Substitutions in a nanobody against a Helicobacter DinB-like protein

The target is a DinB-like domain-containing protein from Helicobacter.

Target sequence: MQKDILLLMGRYNQSANSAMIEVLEDLDEVALHKDRGLYYKSIIGTMVHYTAGDASFFKDYFASFCENPPSASKIEAMLESPFALKSEIANDATNLFAAREEIDSYILQVIEGIGDFSAIKELAFPWGAMKKPVYQFIFGILNHGTHHRGMIASVLDTLGVQNDFNGALGI

Starting nanobody, numbered sequentially rather than by an antibody scheme: QLQLVESGGGLVQAGGSMRLSCAASGFTIGWASGWHRQAPGKQRELVAKIFEFFTDYDDSVKGRFTISRDNTKNTVYLQMNSLKVEDTAVYYCAAYELVNGEVNEYWGQGTQVTVSS

The two are predicted to dock like this:
């Protein structure tokens, strides 16, 4: 039951990011990088933030919840250091969009490989440990992605750019 | 110059409420921040921490204290309700910056909270 719900959330995450990329591909680099007053400044800055987070949390922490973790070699190649994408990905929308798609596929593989979502796990992050059931870690980061897509959608609304990332549930 | 400034401490009666603030300047509070406290004669202990999308609390304050962020003010808060005399301490704000895989810790000067019976 928990696995079915979190896989649904993971598939939504993949579909919503894909729908967002389709919209953002039609904007030029200047528009994507312009400071919009968001916490992470621009559309791209916001996307870099939660993409770097997803890559690092799933590769270095949540993959350990799997009995047989999927290969993380493509994810590792995207990172300059923990929680930081390589500059050639972070600074180029085409590279960022491709990286996002790879990460979203990896996320689903990790969630699929988890056997016990109710298990209490302690994760030792660089800034301190946190102890939670597995499903709360997975839910939290997928919810975080929805939060940031909402911020981007709000900016797109003010630009008159049609978008519907909520409809990406497709269920 | 990287700086954390706490405010909001003072004297409060048991059962009362108080809100502490911690404003960051010179850097953006990113992935992690928190509140610690040190009572007289005791070691500094974690009270609450916030990691981007989730929070954690010391068992002694669960249900009474809430940590939160206001991104528009680059500020972290600690809402303290149902205060007990045992909550009397100097409260310190902490923030964490990750540079090349290494954690830099930043601490405020502390603010005194005194809970009277």
């Amino acid at each position: 039951m928990q696995k079915d719900i979190l896989l649904l959330m993971g598939r939504y995450n993949q579909s919503a990011n894909s729908a967002m990329i389709e919209v953002l591909e039609d904007l030029d680099e200047v528009a994507l990088h312009k400071d919009r007053g968001l916490y992470y400044k621009s559309i791209i800055g916001t996307m870099v933030h939660y993409t770097a987070g997803d890559a690092s949390f799933f590769k270095d922490y949540f993959a350990s919840f799997c009995e047989n973790p999927p290969s993380a070699s493509k994810i590792e190649a995207m990172l300059e250091s923990p929680f930081a994408l390589k500059s050639e990905i972070a600074n180029d929308a085409t590279n960022l969009f491709a990286a996002r798609e790879e990460i979203d596929s990896y996320i689903l593989q990790v969630i699929e490989g988890i056997g016990d979502f109710s298990a209490i796990k302690e994760l030792a992050f660089p800034w301190g440990a946190m102890k939670k059931p597995v499903y709360q870690f997975i839910f939290g980061i997928l919810n975080h992605g929805t939060h940031h897509r909402g911020m981007i959608a709000s900016v797109l609304d003010t630009l008159g750019v049609q978008n519907d990332f909520n409809g990406a549930l497709g269920i | 110059q990287l700086q954390l400034v706490e405010s909001g401490g003072g004297l409060v009666q048991a059962g009362g409420s108080m809100r502490l603030s911690c404003a960051a300047s010179g850097f953006t509070i990113g992935w992690a921040s928190g509140w610690h406290r040190q009572a007289p004669g005791k070691q500094r202990e974690l009270v609450a921490k916030i990691f981007e999308f989730f929070t954690d609390y010391d068992d002694s304050v669960k249900g009474r204290f809430t940590i939160s962020r206001d991104n528009t003010k680059n500020t972290v808060y600690l809402q303290m309700n149902s205060l007990k005399v045992e909550d009397t301490a100097v409260y310190y704000c902490a923030a964490y910056e990750l540079v090349n895989g290494e954690v830099n810790e930043y601490w405020g000067q502390g603010t005194q909270v005194t809970v009277s019976s």

All structures and binding outcomes here are computed, and none has been checked by experiment.

1. How would Lys49Thr change the binder's engagement with the target? Predicted engagement stays about the same, so the starting design remains the current lead. Lys49, in CDR2, hydrogen-bonds to the backbone of target Ala129 and rests against Met130, whereas the shorter threonine finds no lasting contact. Meanwhile, binder Glu52 gains a hydrogen bond to target Tyr40 and packing against His49, which may offset the loss.

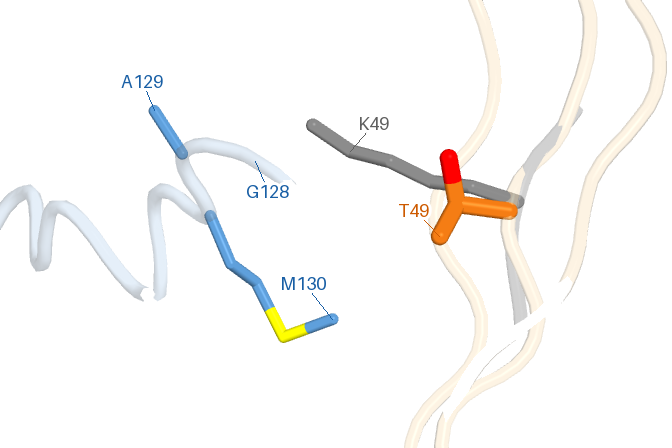
Lys49Thr is shown with the old side chain in gray, the new one in orange, and target Gly128, Ala129 and Met130 in blue. The close-ups each come from a single predicted structure, whose polar contacts are dashed; some don't hold up in repeat predictions, and the text doesn't count them.

2. Would Thr28Ile be a step backward for this binder? No, the prediction is more like standing still, and the current lead keeps Thr28. Either side chain at this CDR1 position lies against Tyr39 in a target loop. Exchanging a hydroxyl for more hydrocarbon seems to add little to that contact.

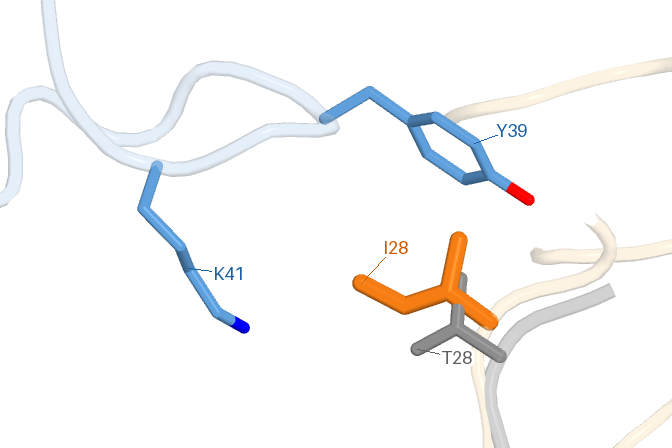
Thr28Ile appears beside target Tyr39 and Lys41.

3. If we make Val103Ser, do we lose affinity? No, predicted affinity is kept, though the current lead does not change. Serine preserves this CDR3 position's contact with target Pro126 and adds a hydrogen bond to its backbone. A new hydrogen bond need not pay, since both partners must give up bonds to water to form it.

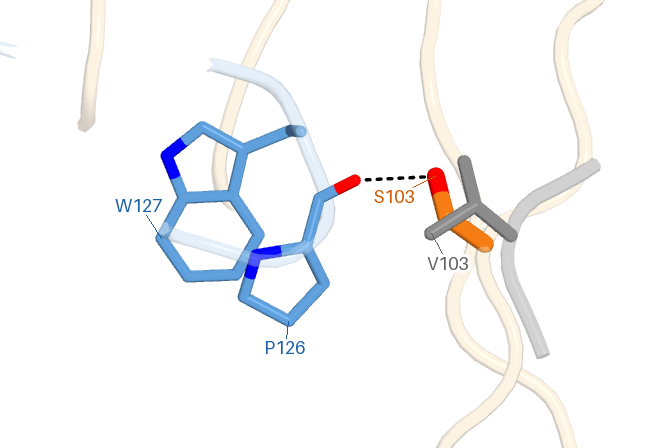
Val103Ser is drawn with target Pro126 and Trp127.

4. How would Phe53Ile alter the binder's hold on the target? It strengthens the modeled hold, and this variant becomes the current lead. In CDR2, Phe53 meets Gly140, Ile141 and His144 on a target helix. Isoleucine keeps Gly140 and His144, while the binder's neighboring Phe54 takes over the contact with Ile141. A smaller side chain may let the loop sit more comfortably against the helix.

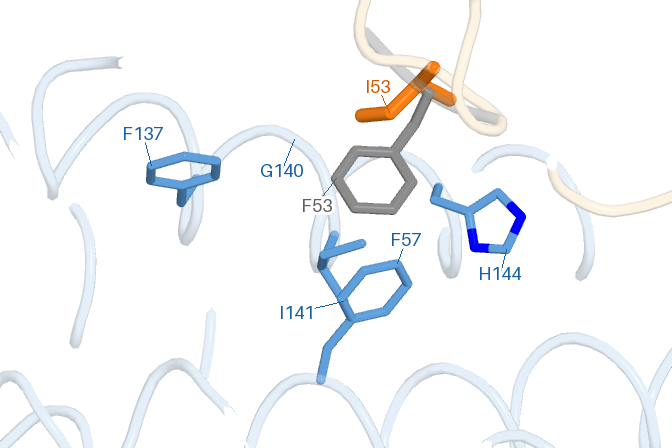
Phe53Ile is shown among target Phe57, Phe137, Gly140, Ile141 and His144.

5. Would Trp31Phe + Leu98Phe set this binder back? Yes, predicted binding worsens, and the pair is dropped. Trp31, in CDR1, spans target His49, Gly53, Phe57, Phe83, Trp127 and His144, but the smaller phenylalanine reaches only Phe83 and Trp127. In CDR3, Phe98 meets target Pro82, Pro126 and Trp127 just as leucine does. The lost reach at position 31 is the likelier cause, although neither substitution is tested alone.

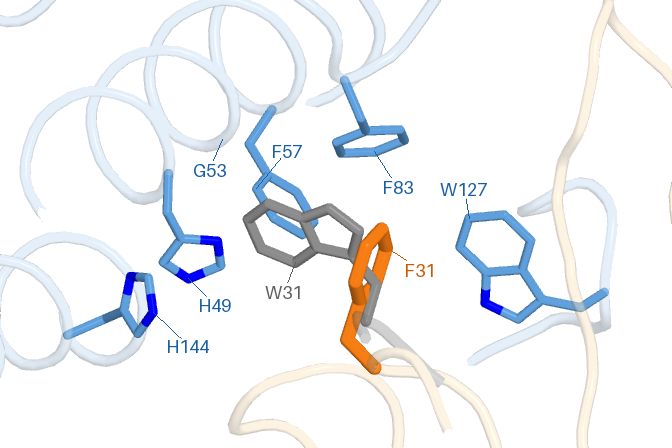
Trp31Phe appears with target His49, Gly53, Phe57, Phe83, Trp127 and His144.

6. If we make Lys49Thr now that Ile53 is present, do we lose affinity? Yes, computed affinity falls, so the current lead retains lysine. Threonine again forfeits the hydrogen bond to the backbone of target Ala129, and it only grazes Met130. This time nothing is gained elsewhere, and binder Trp31 loses contact with target Trp127. That may explain why a substitution tolerated in the starting design is costly here.

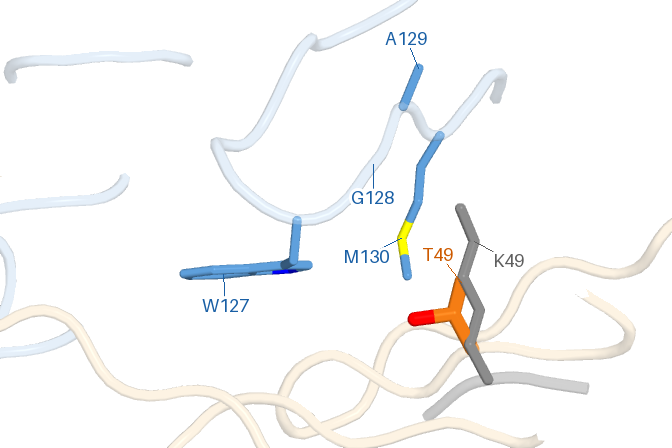
Lys49Thr is drawn beside target Trp127, Gly128, Ala129 and Met130.

7. What would Ile53Pro + Asp56Gly do to engagement with the target? The pair strengthens predicted engagement, and both CDR2 substitutions enter the current lead. Pro53 adds target Ile141 to the contacts with Gly140 and His144, while position 56 only brushes target Met130 before and after. Hydrogen bonds form from binder Glu52 to target Tyr40 and from binder Asn74 to target Tyr39, though binder Phe51 leaves target Phe125. Proline restricts the backbone and glycine permits unusual turns, so either or both could favor a loop shape that fits.

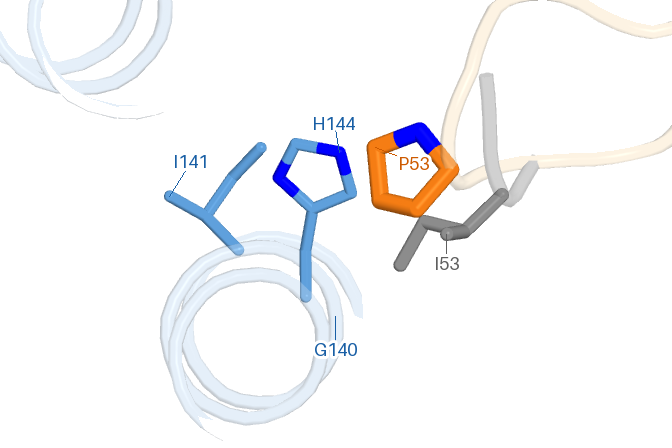
Ile53Pro is shown with target Gly140, Ile141 and His144.

8. Would Ala32Val + Gly101Gln be a step backward? Yes, modeled binding worsens, and neither is kept. Val32 in CDR1 touches target Trp127 as alanine does, and Gln101 in CDR3 stays at the fringe, near target Pro82. Elsewhere, binder Trp31 loses target Trp127, binder Leu98 loses target Phe83, and binder Phe51 trades target Gly128 for Phe57, Phe83 and Phe125. Added bulk may disturb the neighboring packing, but the blame cannot be assigned to one substitution.

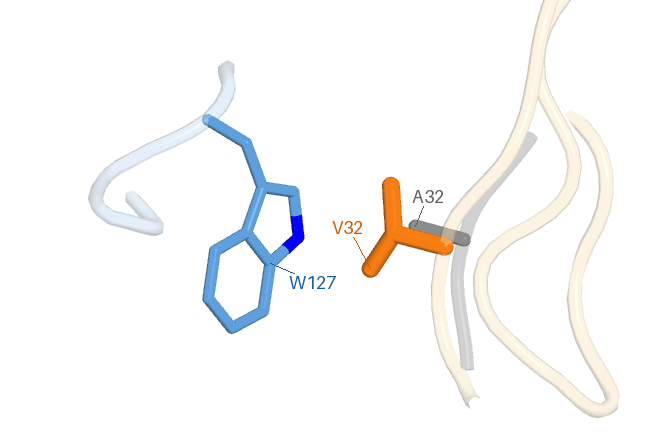
Ala32Val appears next to target Trp127.

9. If we make Ile29Leu, does affinity suffer? No, it is expected to hold steady, and the current lead stays as it is. This CDR1 position hydrogen-bonds to target Tyr39 through its own backbone, which leucine can presumably do as well as isoleucine.

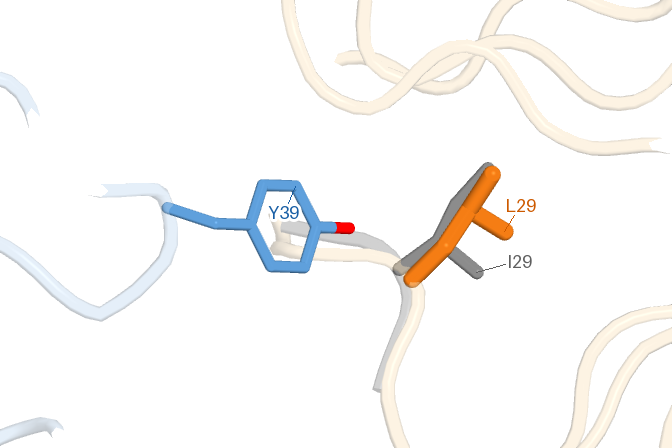
Ile29Leu is drawn with target Tyr39.

10. How would Thr28Tyr + Val103Arg change the binder's engagement? The pair weakens predicted engagement and is not carried forward. Tyr28 keeps the contact with target Tyr39 and adds a hydrogen bond to its backbone. Arg103 hydrogen-bonds to the backbone of target Pro126 and leans on Trp127 instead of Pro126. Binder Phe51 shifts as in trial 8, while binder Trp31 loses target Phe57 and His144. The new hydrogen bonds may not repay the poorer seating of Trp31, though the separate effects of these substitutions are unknown.

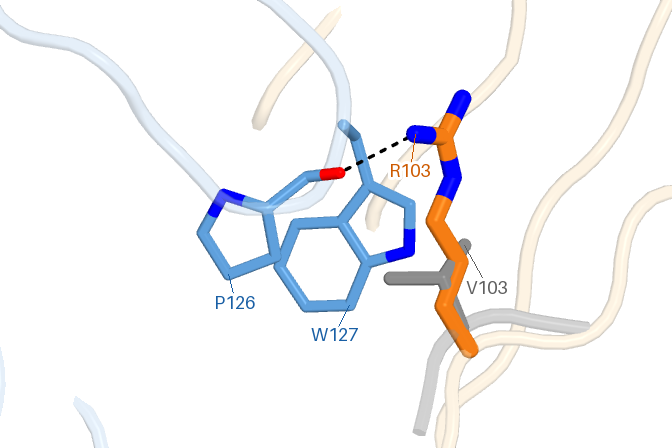
Val103Arg is shown beside target Pro126 and Trp127.

11. Would Phe54Tyr cost this binder ground? No, computed binding is about level, and Phe54 stays in the current lead. Both rings at this CDR2 position lie against target Met130, Lys132, Phe137 and Ile141. Tyrosine exchanges target Gly140 for Phe125 and hydrogen-bonds to the backbone of Phe137. This largely nonpolar site appears to accommodate a hydroxyl without rewarding it.

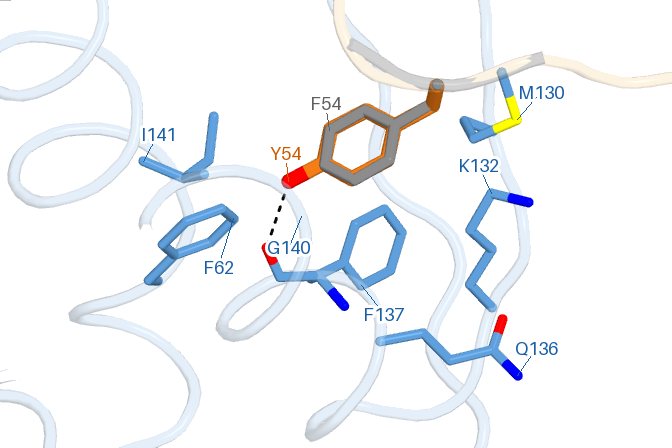
Phe54Tyr appears among target residues including Met130, Lys132, Phe137 and Ile141.

12. If we make Pro53Tyr + Phe54Met, do we lose affinity? Yes, predicted affinity falls sharply, and the current lead is unchanged. Pro53 and Phe54 together cover target Met130, Lys132, Phe137, Gly140, Ile141 and His144. The variant cannot be placed reliably on the target, so there are no new contacts to explain the result. Crowding by tyrosine would agree with trial 4, but losing the aromatic ring at position 54 could also matter.

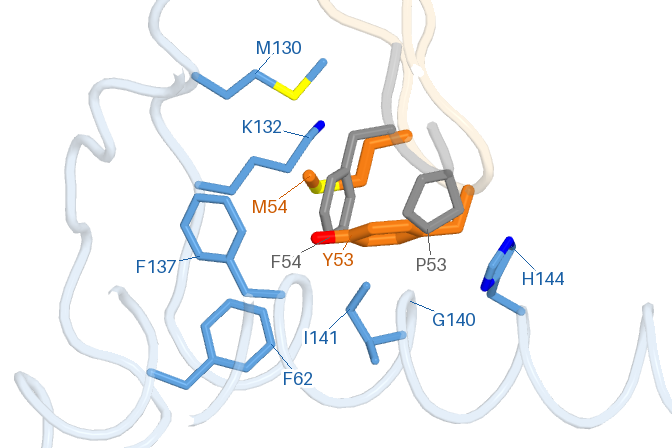
Pro53Tyr + Phe54Met is drawn with target residues including Met130, Phe137, Gly140, Ile141 and His144.

13. How would Lys49Thr + Leu98Phe affect the binder's hold on the target? The modeled hold strengthens, and both substitutions join the current lead. Thr49 gives up target Ala129 and Met130, but now contacts Phe125 and hydrogen-bonds to Trp127. Phe98 releases target Pro82 and Pro126 while keeping Phe83 and Trp127. Binder Phe51 moves from target Gly128 and Met130 to Phe57, Phe83 and Phe125, and binder Trp31 loses target Trp127. Better packing among aromatic rings is a plausible reason. Both substitutions appear earlier without benefit, so the gain may depend on their pairing, on Pro53 and Gly56, or on both.

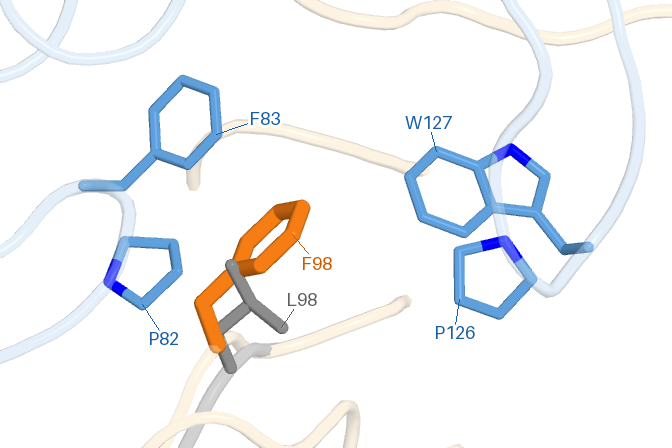
Leu98Phe is shown with target Pro82, Phe83, Pro126 and Trp127.

14. Would Trp31Phe + Thr49Lys be a step backward for this binder? Yes, predicted binding worsens greatly, and the current lead keeps Trp31 and Thr49. Phe31 holds only target Phe83, losing His49, Gly53, Phe57 and His144. Lys49 returns to target Ala129 and Met130 at the expense of Phe125 and Trp127, and binder Phe98 picks up target Pro126. The smaller footprint at position 31 echoes trial 5, though restoring lysine may share the responsibility.

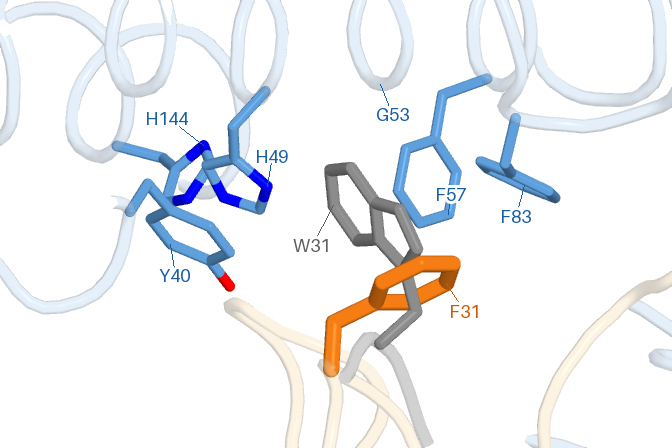
Trp31Phe appears among target Tyr40, His49, Gly53, Phe57, Phe83 and His144.

15. If we introduce Glu52His + Gly56Trp, is affinity lost? Yes, computed affinity drops steeply, and both CDR2 substitutions are discarded. Glu52 hydrogen-bonds to target Tyr40, His49, His144 and His148, whereas histidine merely skims Phe57. Trp56 settles against target Met130. Binder Arg69 gains a hydrogen bond to target Tyr39 and binder Phe98 reaches target Pro82, while binder Val103 loses target Trp127. A carboxylate suits a cluster of histidine and tyrosine donors, so losing it is the probable cause, although the bulky tryptophan may contribute.

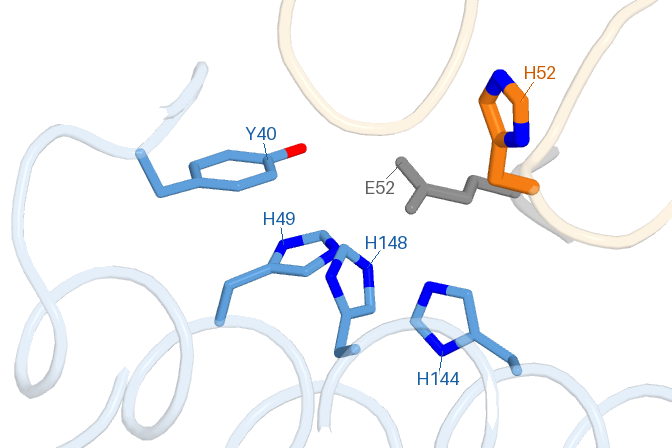
Glu52His is drawn with target Tyr40, His49, His144 and His148.

16. How would Thr28Val change engagement with the target? It leaves predicted engagement essentially unchanged and is not adopted. Valine has nearly the shape of threonine and rests against target Tyr39 as well, again suggesting that the hydroxyl is dispensable. Arg69 in the binder's framework gains a hydrogen bond to the same tyrosine, with no evident benefit.

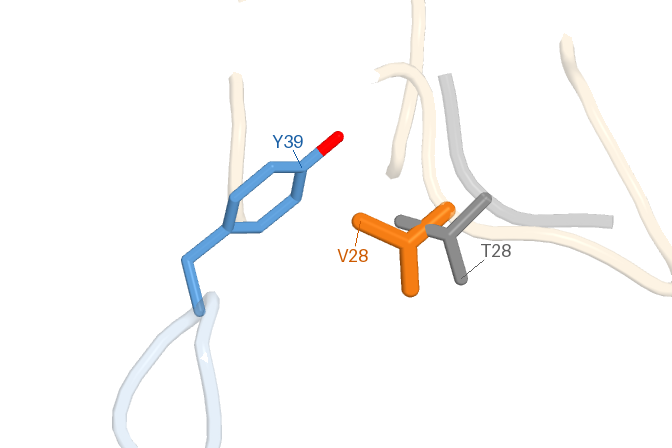
Thr28Val is shown beside target Tyr39.

The best design overall comes from trial 13 and carries Lys49Thr + Phe53Pro + Asp56Gly + Leu98Phe. It is predicted to bind far better than the starting nanobody, and its interface is modeled with confidence.

Final sequence: QLQLVESGGGLVQAGGSMRLSCAASGFTIGWASGWHRQAPGKQRELVATIFEPFTGYDDSVKGRFTISRDNTKNTVYLQMNSLKVEDTAVYYCAAYEFVNGEVNEYWGQGTQVTVSS

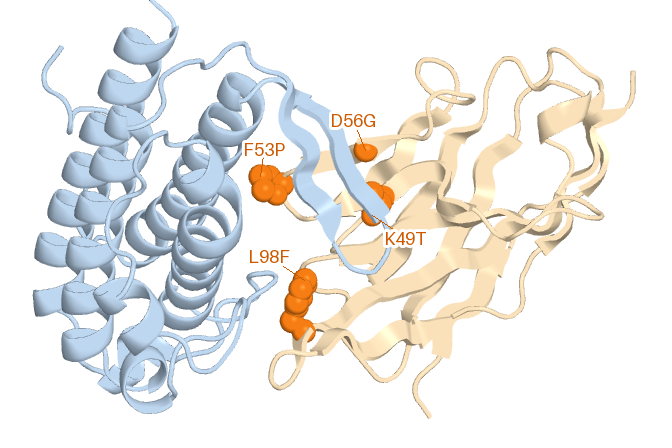
The whole final complex shows the target in pale blue, the binder in pale orange, and the side chains that differ from the start as orange spheres.

The predictions favor a polar anchor surrounded by aromatic packing. Binder Glu52 supplies a carboxylate to target Tyr40, His49, His144 and His148, and the broad ring of binder Trp31 spans target His49, Gly53, Phe57, Phe83 and His144. Binder Phe51 meets target Phe57, Tyr61, Phe83, Phe125 and Trp127. Against the target helix bearing Gly140, the preferred arrangement is a compact residue at binder position 53, best as proline accompanied by Gly56, with phenylalanine or tyrosine at 54. In that setting, binder Thr49 and Phe98 are favored together around target Trp127.

The predictions argue against replacing binder Glu52, shrinking Trp31, or combining a large ring at 53 with methionine at 54. They also disfavor the bulkier pairs tried at binder positions 32 and 101 and at 28 and 103. All these warnings rest on paired substitutions, so individual blame remains an inference. Modest changes at binder positions 28, 29 and 103 are tolerated, but added hydrogen bonds to the target's backbone bring no predicted gain on their own.